# Mutating an antibody Fv against bacterial acylphosphatase

The target is a bacterial acylphosphatase: MKAFFARVEGRVQGVGFRYSCLQKARALGLVGWVRNTPDGAVEVYAEGPEAALEELARWLHKGPLYAQVLNVEIRPMQPTATHHEFRIAY

The starting Fv, with VH and VL each numbered sequentially: VH: QVQLVQSGAEVKKPGASVKVSCKASGYTFTLLATHWVRQAPGQGLEWMGRIILKSGNTKYAPRLQDRVTMTRDTSTSTVYMELSSLRSEDTAVYYCAREDDPDKYYWGQGTTVTVSS VL: DVVMTQSPLSLPVTLGQPASISCKSSQSVEPFPDLIFLNWFQQRPGQSPRRLIYEGSRRGSGVPDRFSGSGSGTDFTLKISRVEAEDVGVYYCMQDLKYPYTFGQGTRLEIK

Here is the predicted structure of the unmutated complex.
């Protein structure tokens, strides 16, 4: 069980990023959340197996079809073990 | 286990530039940032900026952004920090640092840069 | 910039007694519940810094359990339950939520 916090910058809001991230994370069996920030980025917190987290991280560098991802910053985190699903947060 | 090894001490004159290297040995996750932090004699720690090994993406402290450049060589797992237009107040120990796992934070041994006329 | 303010700046302590260091940030470093971007570093004389505490309260690998961190939002504390001779050095808090990352001024811990 590992975790990370990610910040995704670029043209990443209003392009279906959160819903695509939700779908991808659930398919990988990850729990946590994704949200938009007021300054135009997307933040992701994910917990799960290391291989699934690496796959999500690779996906975050691409995003959905109309996204333009300029930067992804990954921060390793200690899992809180308080999440039981992957959800969109506000 | 990761070890960060920095290049050796430097003595420079005002107006010159210095380039310090930081090589990671052991396994390296290239999506993580390497940070540069400096410490003037008898002073606290000052964050200078960071570079992401894989992308080369940089962020610099605003006070230094006109004079600092960070680069990397992914094939050797090495990052570089170059500071130009050196002044006496740039005399410091320069550290690289990296967070690999949440419980593991690595620092280089430090590189002393002395700026004197 | 997020300003980190430590107190005290000088902390003489009798060997075997507890020590406590406060760190306050000018802005919250907890952007989501239980997601905290606050670290404590120890720098022994002549050495590189070493991270003692991450995420506000979690001990780094190999850090003795006499060190503990607590706090939330803007107000954080590092405690040493019983000070040992090897604990002499300067202690820094650091926030790593917003660029530029910023350190407190440092607290110099000395035995006596």

All structures here are computer models, and every effect on binding is predicted from them rather than measured.

## VL F37L

VL F37, in CDR-L1, rests against target F5 and R75. If leucine takes its place, is the complex more or less stable?

It is predicted to be far less stable, so the starting design remains the reference, the best design so far. Leucine reaches target R75 but loses F5, and a new salt bridge from VH K59 to target E9 does not compensate. The smaller, branched side chain probably cannot span both residues as the flat ring does.

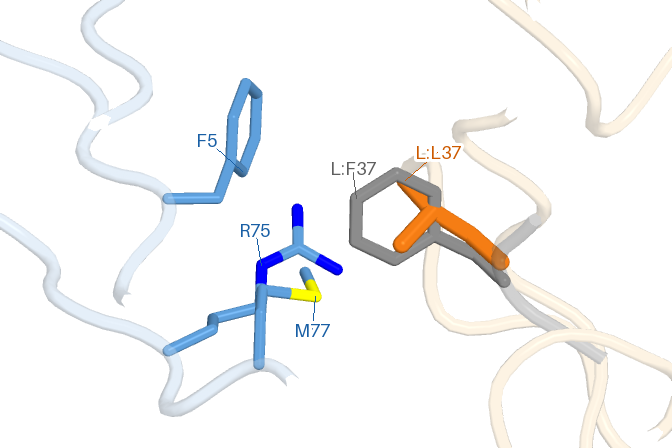
VL F37L is shown with the old side chain in gray, the new one in orange, and target F5, R75 and M77 in blue. Dashes in these pictures mark polar contacts in a single prediction; the description keeps to bonds found in a majority of the models.

## VL L97F

VL L97, in CDR-L3, has no lasting contact with the target. Does phenylalanine here tend to improve or spoil binding?

In the prediction it seems to do neither, and the reference stands. The ring only grazes target R75, probably burying too little surface to matter.

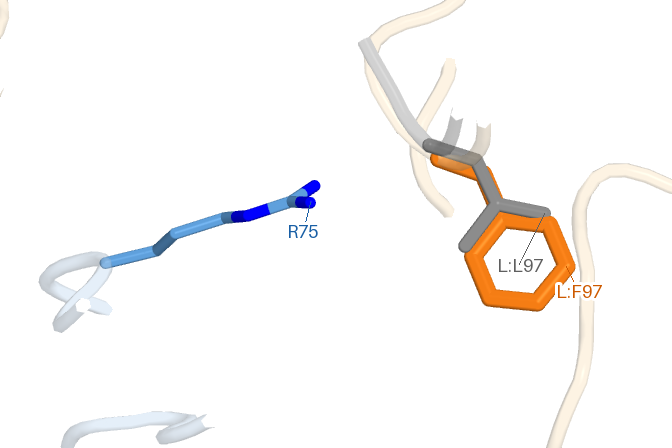
VL L97F is shown beside target R75.

## VL L35F and VL F37D

In CDR-L1, VL L35 lies against target F5, W33 and M77, while VL F37 covers target F5 and R75. What do L35F and F37D together do to binding?

They greatly weaken predicted binding and are dropped. VL D37 forms a salt bridge with target R75 but leaves F5, and VL F35 loses target W33. VH I52 now meets target E73, while hydrogen bonds from VL P31 to target R35 and from VL Y101 to target R75 disappear. A charge pair may be a poor substitute for the ring at VL 37, though either mutation could contribute.

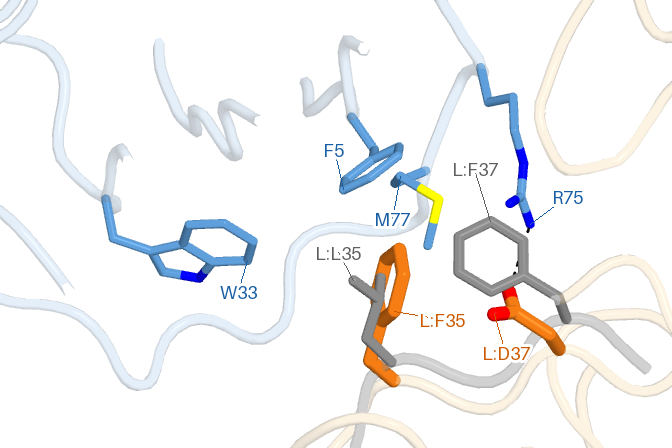
VL L35F and F37D are shown among target F5, W33, R75 and M77.

## VL F32H

VL F32, in CDR-L1, touches target W33 and A89. Is F32H positive, negative or null for affinity?

It is most likely null, by the prediction, so the reference is unchanged. Histidine keeps target W33 and gives up A89. VL D34 gains hydrogen bonds to target W33 and H83 and contact with Y45, but VL P31 loses target R35 and VL L35 loses target M77. These gains and losses may roughly cancel.

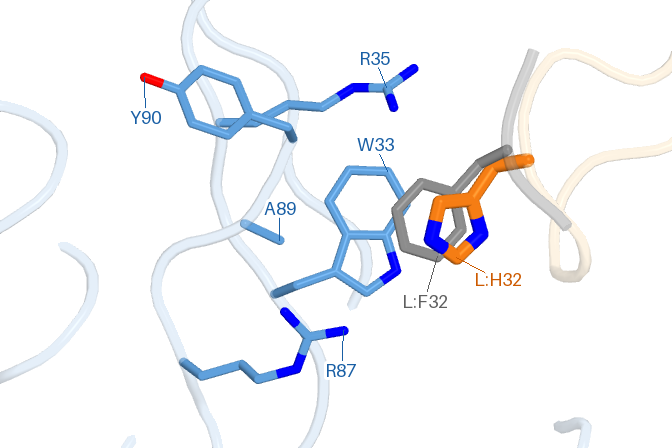
VL F32H is shown with target W33, R35, R87, A89 and Y90.

## VL E55N

VL E55, in CDR-L2, lies against target M77 and hydrogen-bonds to the backbone of Q78. How does predicted affinity change with E55N?

It falls sharply, and the reference keeps glutamate. The candidate has no reliably modelled position on the target, so its contacts cannot be read. Asparagine is shorter and uncharged, and may fail to hold the backbone hydrogen bond.

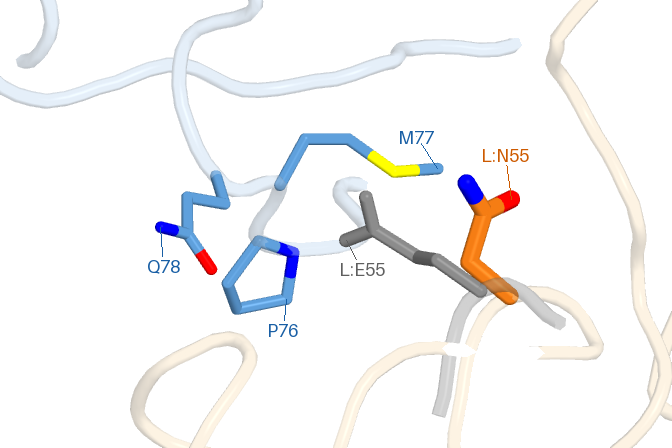
VL E55N is shown near target P76, M77 and Q78.

## VH P102N

VH P102, in CDR-H3, sits along target P76, M77 and Q78. With asparagine there, is the complex more or less stable?

The modelled complex is less stable, and the mutation is dropped. Asparagine trades those contacts for a hydrogen bond to target K2, and VH D101 ends up near the like charge of target E50. Lost packing and repulsion plausibly outweigh the new bond.

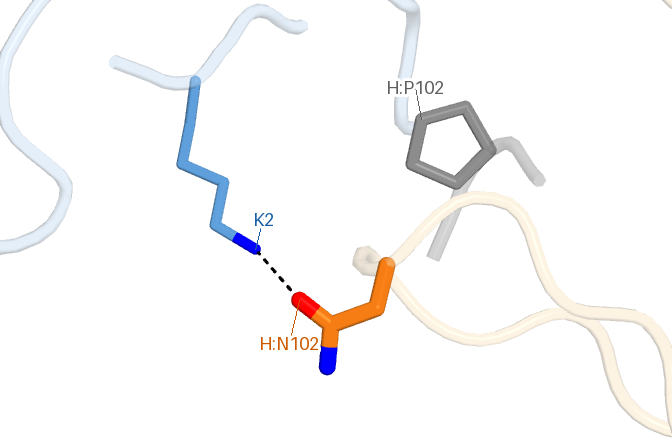
VH P102N is shown near target K2, with the old binder laid onto the new pose.

## VL F37Y

F37Y adds a hydroxyl to the VL ring that contacts target F5 and R75. Does this tend to improve or spoil binding?

It is predicted to spoil binding badly, leaving the reference as it is. No trustworthy binding arrangement emerges, so contacts cannot explain the loss. The site may lack room, or a hydrogen-bond partner, for the hydroxyl.

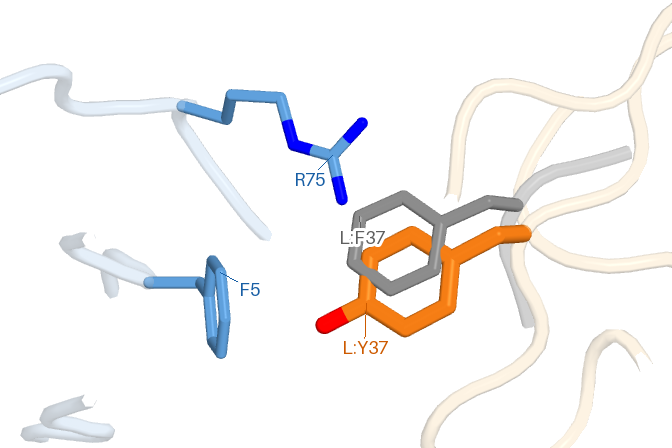
VL F37Y is shown with target F5 and R75.

## VL E55I

Isoleucine replaces the VL glutamate that touches target M77 and bonds to the Q78 backbone. What does E55I do to binding?

It weakens computed binding severely and is set aside. The model cannot place this candidate with confidence. Isoleucine might suit target M77, but its side chain cannot accept a hydrogen bond. Together with E55N, this suggests that the position needs both reach and a good acceptor.

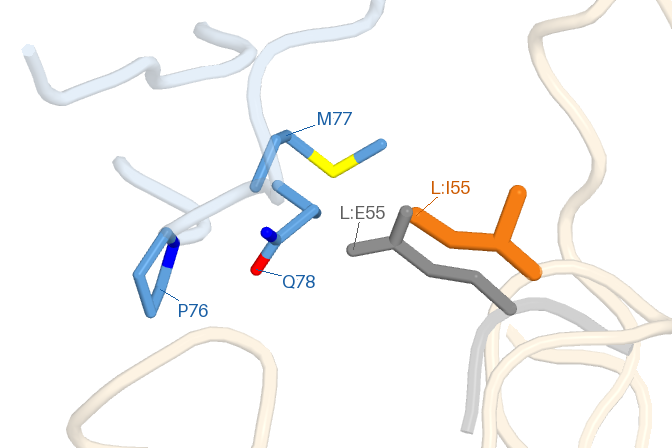
VL E55I is shown alongside target P76, M77 and Q78.

## VH N57S and VL F37E

VH N57, in CDR-H2, contacts target N71, and VL F37 contacts target F5 and R75. Is N57S with F37E positive, negative or null for affinity?

The pair is predicted to be strongly negative, and neither mutation is kept. The modelled placement is too uncertain to show new contacts. Earlier results make the lost VL ring the likelier cause, but the serine's effect is not isolated.

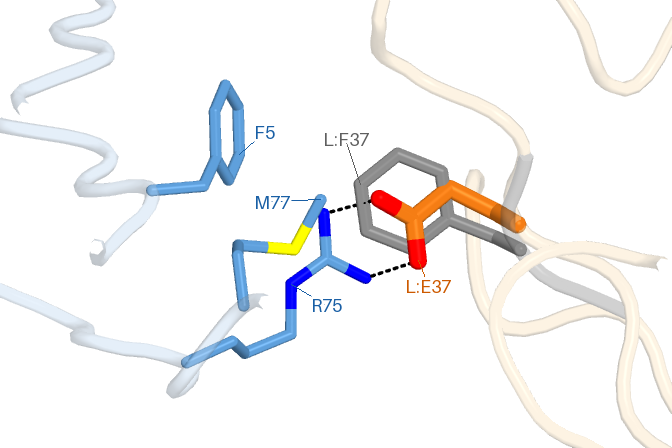
VL F37E is shown with target F5, R75 and M77.

## VL P31N

VL P31, in CDR-L1, hydrogen-bonds through its backbone to target R35. What happens to predicted affinity with P31N?

It rises, and this candidate becomes the reference. Asparagine hydrogen-bonds to target E43 instead. VL P33 takes over contact with target W33 from VL L35, and VH L31 gains target I74. The amide offers a donor that proline lacks, which suits a glutamate, and removing proline may also let the loop settle differently.

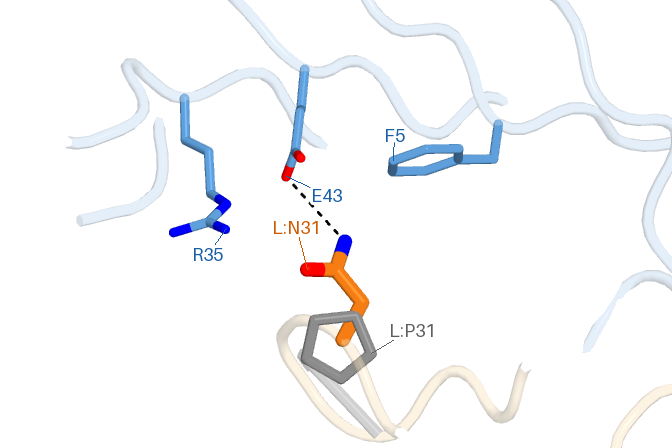
VL P31N is shown near target F5, R35 and E43.

## VL F37L in the P31N background

In the new reference, VL F37 still rests on target F5 and R75. If leucine goes in now, is the complex more or less stable?

It is again predicted to be far less stable, and phenylalanine stays. Leucine only brushes target R75 and M77. VH L32 also loses target P76, and VL F32 loses target A89, which hints that the ring helps to seat both chains.

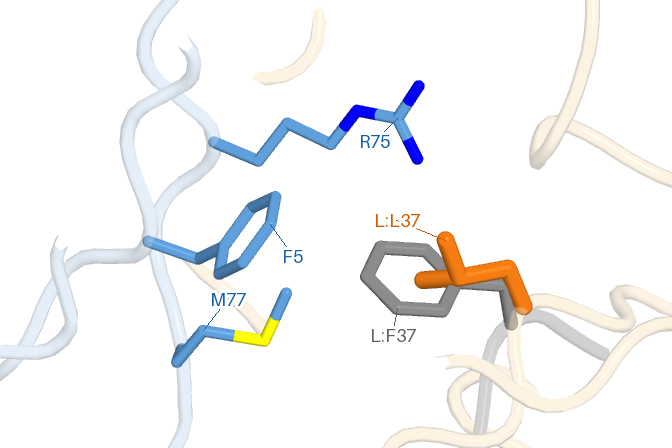
VL F37L is shown beside target F5, R75 and M77.

## VH E99L

VH E99, in CDR-H3, leans on target P76. Does leucine here tend to improve or spoil binding?

It tends to spoil predicted binding, so the reference holds. Leucine finds no stable contact. The salt bridge to target K2 passes from VH D101 to VH D103, and target Q78 packs against VL Y54 while losing VH P102. The glutamate may help to keep the loop in position.

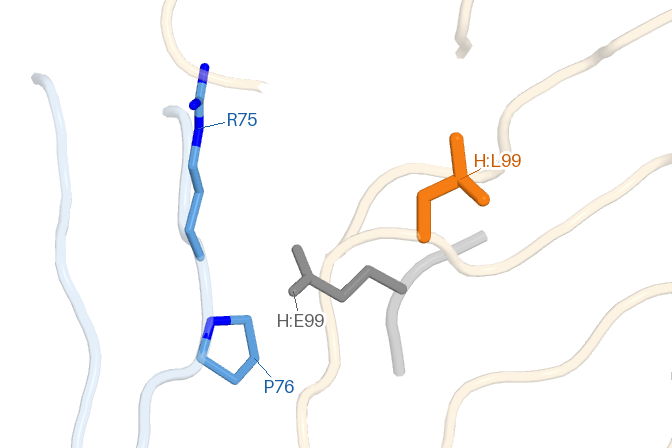
VH E99L is shown with target R75 and P76.

## VH K54Y

VH K54, in CDR-H2, makes no consistent contact with the target. What does K54Y do to binding?

It strengthens predicted binding and joins VL P31N in the reference. Tyrosine lies against H61 on a target helix, although VH L31 loses target I74. Contact between the rings probably gives an idle position something to contribute.

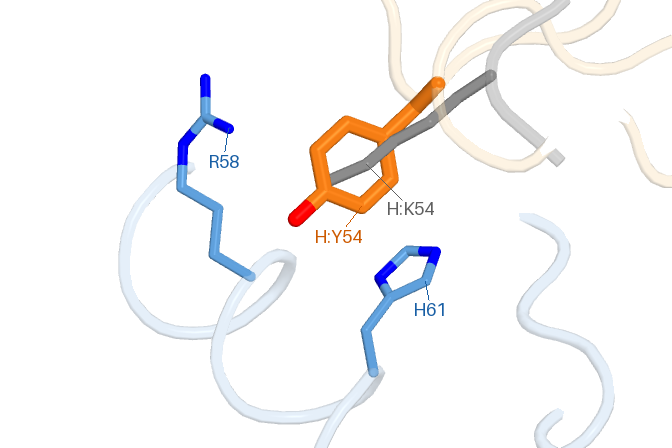
VH K54Y is shown near target R58 and H61.

## VH F29N and VL R58Y

VH F29, in CDR-H1, touches target E54, and VL R58, in CDR-L2, touches target Q78. Is F29N with R58Y positive, negative or null for affinity?

The prediction is positive, and both enter the reference. VH N29 only skims target E54, while VL Y58 keeps the contact with target Q78. The contacts do not explain the gain. A polar residue may suit the acidic neighbor, or tyrosine may offer a broader face, but neither mutation can be credited alone.

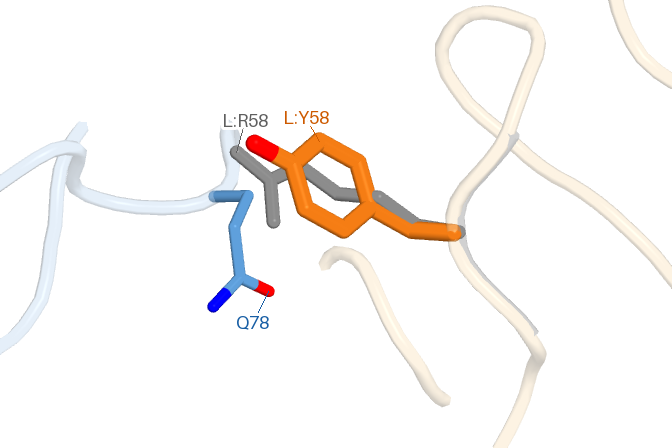
VL R58Y is shown beside target Q78.

## VL N31P and VL Y58R

VL N31 hydrogen-bonds to target E43, and VL Y58 rests on target Q78. How does predicted affinity change if both return to their starting residues?

It falls, so the reference keeps asparagine and tyrosine. Proline restores the backbone bond to target R35 but forfeits E43, and VL P33 leaves target W33. Arginine still meets target Q78. The loss fits the earlier benefit of P31N and leaves the separate worth of VL Y58 open.

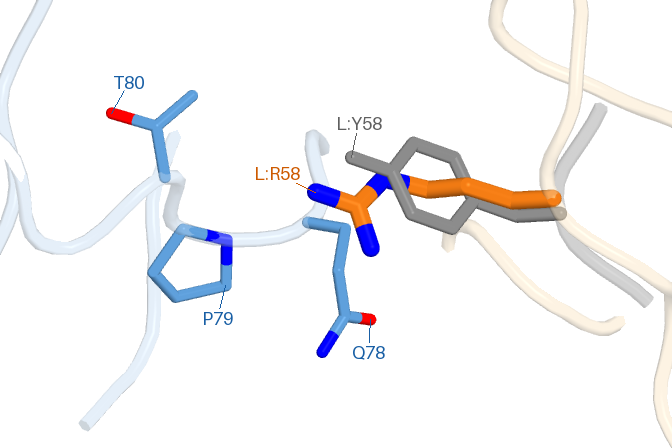
VL Y58R is shown with target Q78, P79 and T80.

## VH L32W and VH P102M

VH L32, in CDR-H1, contacts target I74 and P76, and VH P102 lines target P76, M77 and Q78. With L32W and P102M, is the complex more or less stable?

It is computed to be less stable, and neither is carried forward. Both larger residues keep the old partners, and tryptophan adds target R75. VH N29 gains a hydrogen bond to target E54, and VH K59 a salt bridge to target E9. However, VH N57 loses its packing against target N71, as does VL Y99 against target E73. The extra bulk may shift the Fv away from this strand.

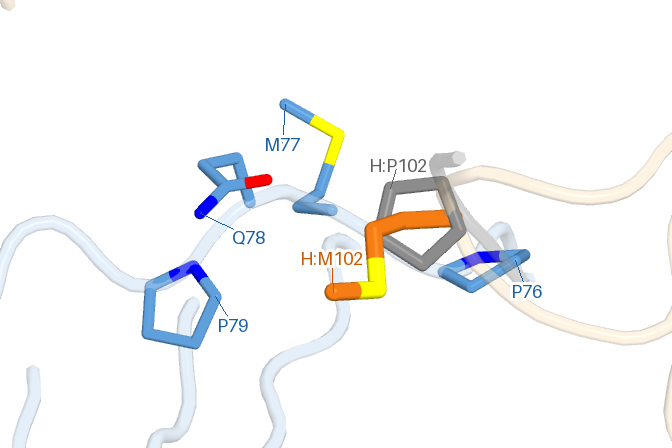
VH P102M is shown along target P76, M77, Q78 and P79.

## VH N57F

VH N57 sits against target N71. Does phenylalanine here tend to improve or spoil binding?

It seems to do neither in the model, and the reference stands. The ring reaches target H61 and L70 as well as N71. VH L31, Y54 and K59 gain contacts with target E54, R58 and E9, respectively. Packing is lost between VH P102 and target Q78 and between VL Y99 and target E73, which may offset the gains.

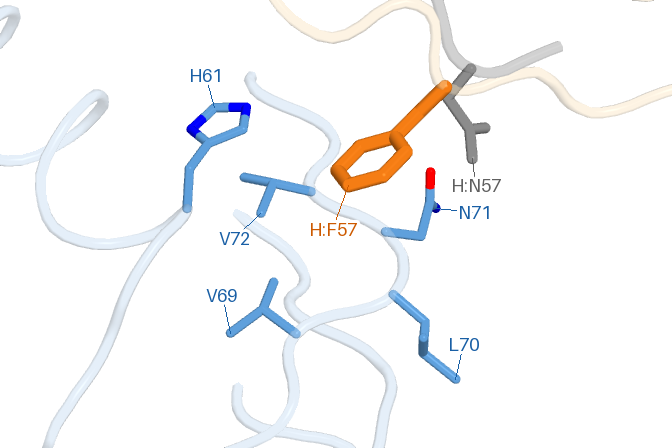
VH N57F is shown among target H61, V69, L70, N71 and V72.

## The final design and what the target favors

The best design carries VH F29N, VH K54Y, VL P31N and VL R58Y, and is predicted to bind far better than the start, with a confidently modelled interface.

Its sequence is: VH: QVQLVQSGAEVKKPGASVKVSCKASGYTNTLLATHWVRQAPGQGLEWMGRIILYSGNTKYAPRLQDRVTMTRDTSTSTVYMELSSLRSEDTAVYYCAREDDPDKYYWGQGTTVTVSS VL: DVVMTQSPLSLPVTLGQPASISCKSSQSVENFPDLIFLNWFQQRPGQSPRRLIYEGSYRGSGVPDRFSGSGSGTDFTLKISRVEAEDVGVYYCMQDLKYPYTFGQGTRLEIK

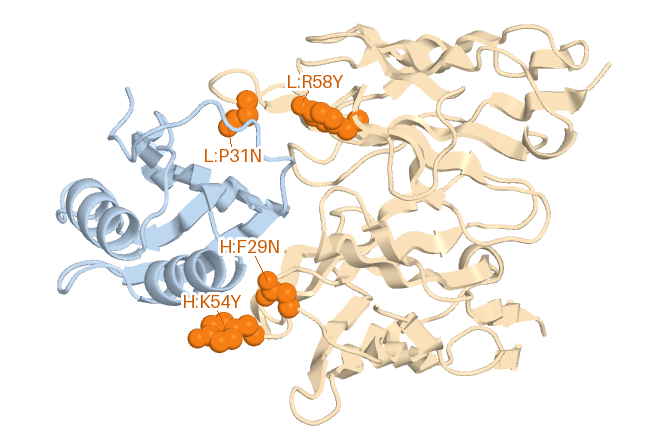
The final complex is shown with the target in pale blue, the binder in pale orange, and the side chains that differ from the start as orange spheres.

The predictions favor a binder that fits closely along target residues E73 to Q78 and covers nearby F5. The most sensitive positions tested are VL 37, which favors phenylalanine against target F5, R75 and M77, and VL 55, which favors a glutamate reaching the target Q78 backbone. VH E99 and P102 are also worth keeping beside target P76. Around them, VH R50 and VL Y99 engage target E73, VL D96 and Y101 bond to target R75, and VH D101 pairs with target K2, though no mutation tests these positions.

The predicted gains lie at the edges: a hydrogen-bond donor at VL 31 for target E43, an aromatic ring at VH 54 for target H61, and VH N29 with VL Y58 as a pair. The predictions argue against smaller, acidic or hydroxyl-bearing residues at VL 37, shorter or nonpolar ones at VL 55, and enlarging VH 32 and 102 together. Added contacts appear to offer little when they cost packing along the central stretch.